# Designing an antibody against the exodeoxyribonuclease 7 small subunit

The target is the exodeoxyribonuclease 7 small subunit from Psychromonas ingrahamii.

Target sequence: MALKKPENMHYEEAIDELENIVNHLEVGDLALEDALKQFERGIALARSNNQKLQKAQQQVNILMQQDAQAPLQEFNDE

Starting antibody Fv, numbered sequentially along each chain: VH: EVTLKESGPALVKPTQTLTLTCTFSGFSLSTYGVKVGWIRQPPGKALEWLANIHDSGYKSYNPSLKNRLTISKDTSKNQVVLTMTNMDPVDTATYYCARWSGTIIDVWGQGTMVTVSS VL: DIQMTQSPSSLSASVGDRVTITCLASEDIDFNLAWYQQKPGKAPKLLIYAARALASGVPSRFSGSGSGTDYTLTISSLQPEDFATYYCQQAQYSALTFGGGTKVEIK

All structures and outcomes here are computed predictions, untested by experiment.

## CDR-H3 and the target's acidic helix

Does heavy-chain G102A cost us anything in binding to the target?

Result: No, it gains predicted binding and becomes the current lead. In CDR-H3, heavy-chain Gly102 makes a backbone hydrogen bond to target Glu19, whereas alanine rests against target Asp16. The added methyl group may fill a little space and steady the loop.

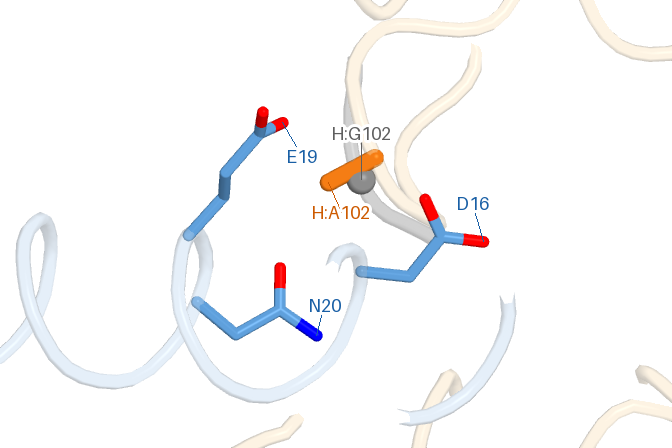
Heavy-chain G102A beside target Asp16, Glu19 and Asn20, with the old side chain gray, the new one orange and target residues blue. Throughout, dashed lines are the polar contacts of just the one model drawn; some don't hold up in repeat predictions, and the text doesn't count them.

Is heavy-chain T103Q + light-chain D28I a help, a hindrance, or neither?

Result: A predicted hindrance, so the lead stands. Heavy-chain Thr103 hydrogen-bonds to target Asn20, while the longer glutamine only packs against that residue and Asp16. Light-chain Ile28, in CDR-L1, just grazes target Met1. The light chain also loses hydrogen bonds to target Asn20 and Gln38, so poorer polar pairing may be responsible.

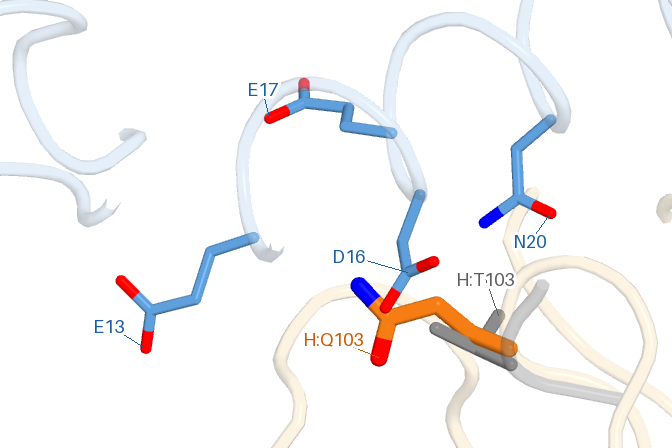
Heavy-chain T103Q with target Glu13, Asp16, Glu17 and Asn20.

Which direction does binding move with heavy-chain H54N + T103E + light-chain A50S?

Result: Sharply downward in the prediction, and the mutant is dropped. In the lead, heavy-chain His54 touches target Glu12, heavy-chain Thr103 bonds to target Asn20, and light-chain Ala50 skims target His24 and Val27. The mutant cannot be placed reliably, so its contacts are unknown. Repulsion between the new glutamate and the acidic helix is one possible cause.

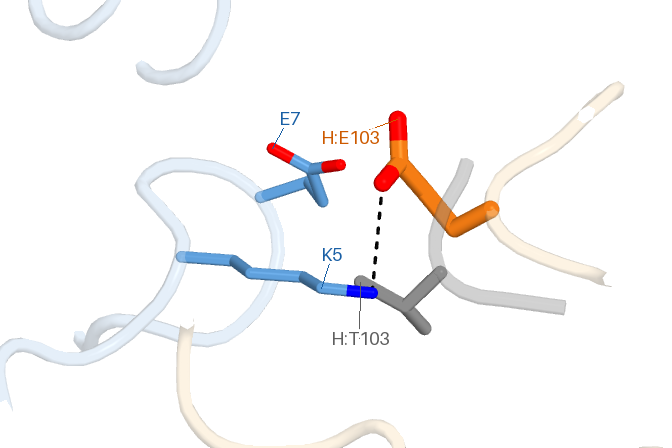
Heavy-chain T103E near target Lys5 and Glu7, with the old binder laid onto the new pose.

## CDR-H1 and CDR-H2 along the helix

Gain, loss or no change from heavy-chain Y32L + G33T?

Result: A slight predicted gain, and both mutations are kept. In CDR-H1, heavy-chain Leu32 brushes target Ile15, much as tyrosine does. Heavy-chain Thr33 packs against target Glu19, where glycine has no steady contact. That added surface may explain the gain, though neither mutation is tested alone.

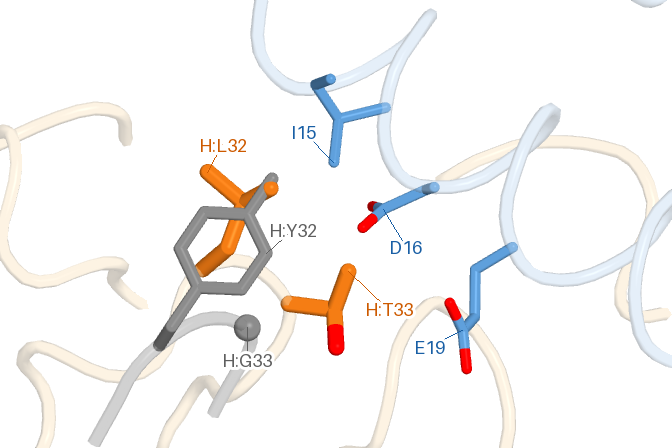
Heavy-chain Y32L + G33T with target Ile15, Asp16 and Glu19.

Does the heavy-chain S60T mutant lose affinity for the target?

Result: No, predicted affinity is preserved, and the lead stays unchanged. Neither serine nor threonine makes steady contact from this CDR-H2 position.

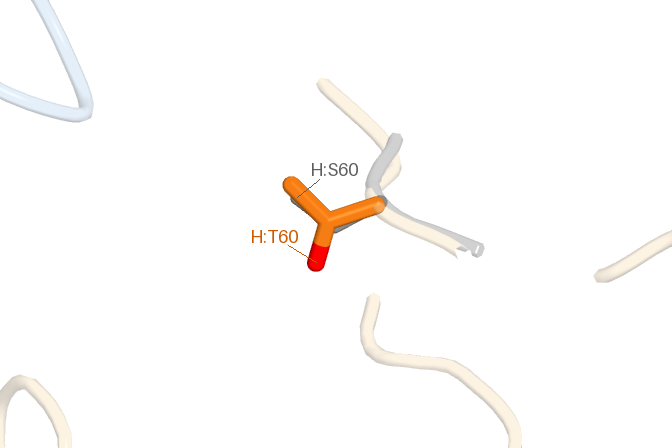
Heavy-chain S60T, with no target residue close enough to draw.

Does heavy-chain H54Y + I105V cost us any binding?

Result: No, modelled binding improves slightly, and both carry forward. Heavy-chain Tyr54 keeps histidine's contact with target Glu12 and adds packing and a hydrogen bond to target Asp16. A longer aromatic side chain with a hydroxyl plausibly suits that carboxylate. Heavy-chain position 105 has no steady target contact before or after.

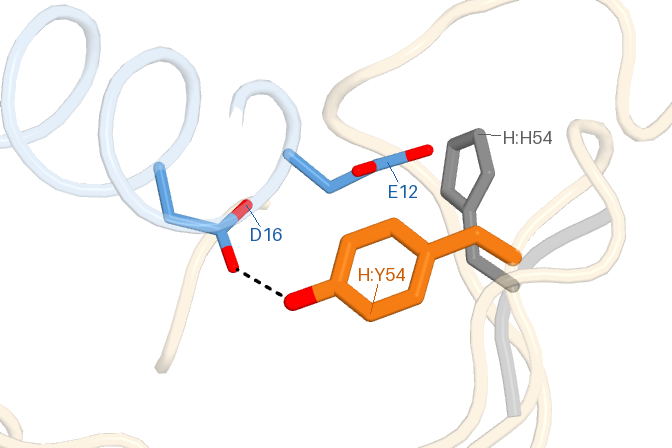
Heavy-chain H54Y with target Glu12 and Asp16.

## The light-chain loops and their heavy-chain neighbours

What is the verdict on light-chain F31Y + Q92L + A95P: help, hindrance or neither?

Result: A predicted help, making this the current lead. Light-chain Tyr31 retains phenylalanine's packing against target Leu30 and Asp34 and adds a hydrogen bond to the latter. In CDR-L3, light-chain Leu92 offers target Leu3 a more hydrophobic partner than glutamine. Light-chain Pro95, like alanine, makes no steady contact but may stiffen the loop. Any of the three could contribute.

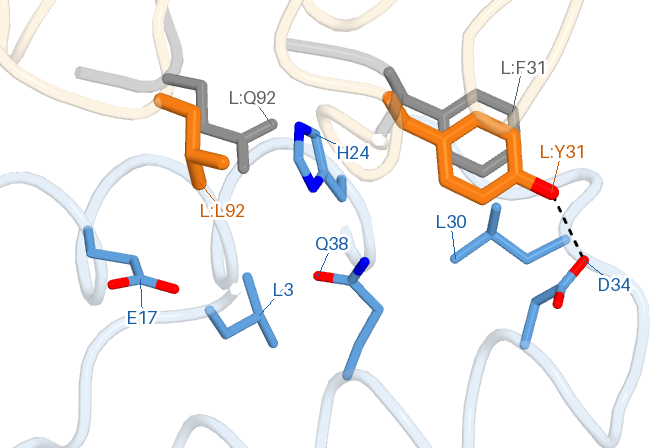
Light-chain F31Y + Q92L with target Leu3, His24, Leu30 and Asp34.

Which way does binding move with heavy-chain T33S + A102G + light-chain L92F?

Result: Downward, by prediction, so none is kept. Heavy-chain Ser33 still meets target Glu19, and light-chain Phe92 reaches target Met1 as well as Leu3. Heavy-chain Gly102, however, only grazes target Asp16 and Glu19, where alanine packs. That reversal is the likeliest cause, since G102A helps on its own.

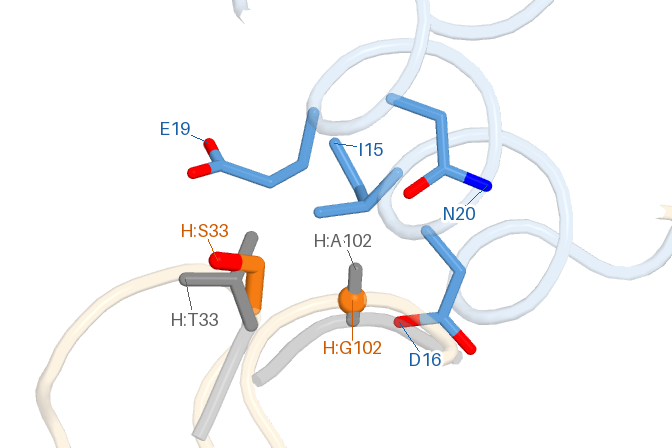
Heavy-chain T33S + A102G with target Ile15, Asp16, Glu19 and Asn20.

Gain, loss or no change from light-chain N32L + Y93I?

Result: A predicted loss, and the lead stands. Light-chain Leu32 trades asparagine's hydrogen bond to target His24 for packing against target Asn20. Light-chain Tyr93 lies against target Leu3 and Lys4 and hydrogen-bonds to the target's Lys4 backbone and Arg41, while isoleucine holds none of these contacts. Either mutation could be responsible.

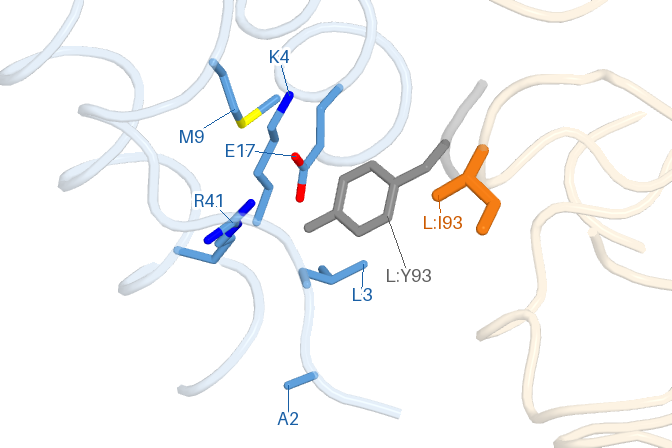
Light-chain Y93I with target Ala2, Leu3, Lys4 and Arg41.

## Around CDR-H2

Does the heavy-chain S60I mutant lose affinity?

Result: No, computed affinity is about the same, and the lead keeps serine. Both side chains only skim target Glu13, suggesting that extra bulk finds little to hold here.

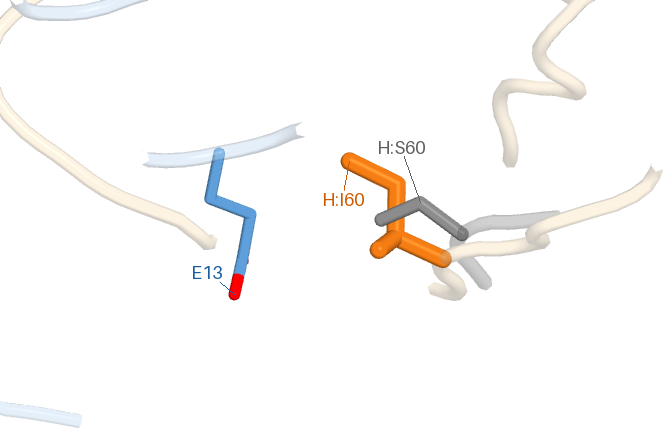
Heavy-chain S60I with target Glu13.

Does heavy-chain S30N + V34I + D55S cost us anything?

Result: No, it gains a little predicted binding, and all three are kept. None of these positions makes steady target contact before or after, so contacts do not explain the gain. Removing a negative charge near an acidic surface might help at a distance.

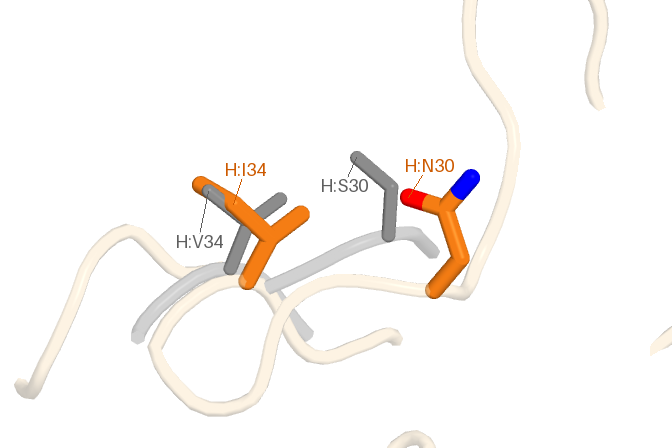
Heavy-chain S30N + V34I, with no target residue close enough to draw.

## CDR-L3, CDR-L1 and the wider interface

Is heavy-chain L32M + Y54R + light-chain Y93E a help, a hindrance, or neither?

Result: A large predicted hindrance, and the mutant is discarded. Heavy-chain Met32 packs against target Tyr11 and Glu12, which leucine only brushes. Heavy-chain Arg54 forms a salt bridge with target Asp16 but loses tyrosine's packing there, and neighbouring hydrogen bonds to target Glu12 and Glu13 disappear. Light-chain Glu93 gives up tyrosine's contacts and just grazes target Ala2. The new salt bridge apparently cannot offset the combined changes.

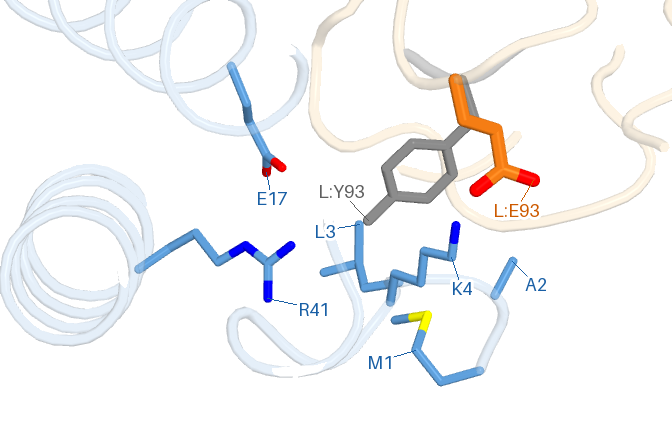
Light-chain Y93E with target Ala2, Leu3, Lys4, Glu17 and Arg41.

Which direction does binding move with heavy-chain T33S + light-chain Y93T?

Result: Nowhere; predicted binding stays about flat, and the lead is unchanged. Heavy-chain Ser33 keeps the contact with target Glu19 but not Ile15. Light-chain Thr93 loses tyrosine's contacts and only skims target Ala2. Those contacts therefore seem dispensable, so the losses with light-chain Y93I and Y93E may reflect the particular replacements or their companion mutations.

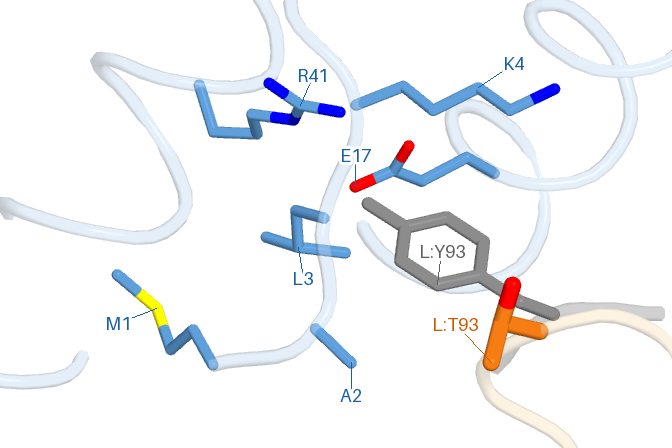
Light-chain Y93T with target Ala2, Leu3, Lys4, Glu17 and Arg41.

Gain, loss or no change from heavy-chain S60I + light-chain D30S + A55Q?

Result: A slight predicted gain, and all three carry forward. Light-chain Ser30 hydrogen-bonds to target Gln38 as aspartate does, now through its backbone. Light-chain position 55 still has no steady contact, and heavy-chain Ile60, earlier neutral alone, only grazes target Glu13. The contacts offer no clear explanation, though shedding negative charge may help.

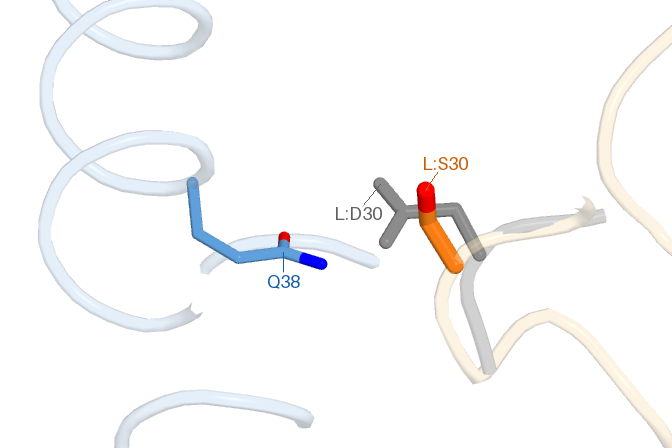
Light-chain D30S with target Gln38.

## The whole interface

This last mutant is the best design, predicted to bind far better than the start, with moderate confidence in its modelled interface. It carries heavy-chain S30N + Y32L + G33T + V34I + H54Y + D55S + S60I + G102A + I105V and light-chain D30S + F31Y + A55Q + Q92L + A95P.

Final sequence: VH: EVTLKESGPALVKPTQTLTLTCTFSGFSLNTLTIKVGWIRQPPGKALEWLANIYSSGYKIYNPSLKNRLTISKDTSKNQVVLTMTNMDPVDTATYYCARWSATIVDVWGQGTMVTVSS VL: DIQMTQSPSSLSASVGDRVTITCLASEDISYNLAWYQQKPGKAPKLLIYAARALQSGVPSRFSGSGSGTDYTLTISSLQPEDFATYYCQQALYSPLTFGGGTKVEIK

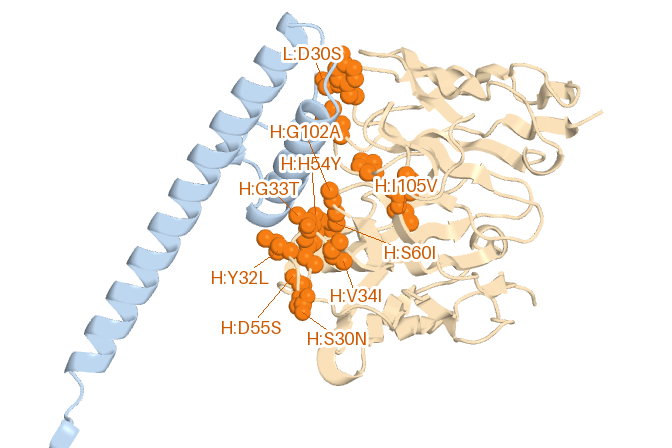
The final complex, with the target pale blue, the binder pale orange and side chains that differ from the start as orange spheres.

Along the target helix from Glu12 to Asn20, the predictions favor compact packing and hydrogen-bond donors. Heavy-chain Ala102 is the only gain shown in isolation. Around it, heavy-chain Thr33 packs, Lys35 supplies a salt bridge, and Tyr54, Ser56, Tyr58 and Thr103 make hydrogen bonds.

On the light chain, they favor Tyr31 against target Asp34, polar Asn32 at target His24 and hydrophobic Leu92 beside target Leu3. Light-chain Arg52, never varied, holds the target backbone at Gly28 and Asp29. Heavy-chain position 60 is tolerant, and light-chain position 93 appears to accept threonine.

The predictions argue against glycine at heavy-chain 102. More tentatively, because these mutations come in groups, they disfavor glutamine or glutamate at heavy-chain 103, arginine at heavy-chain 54, leucine at light-chain 32, and new negative charges facing this acidic target.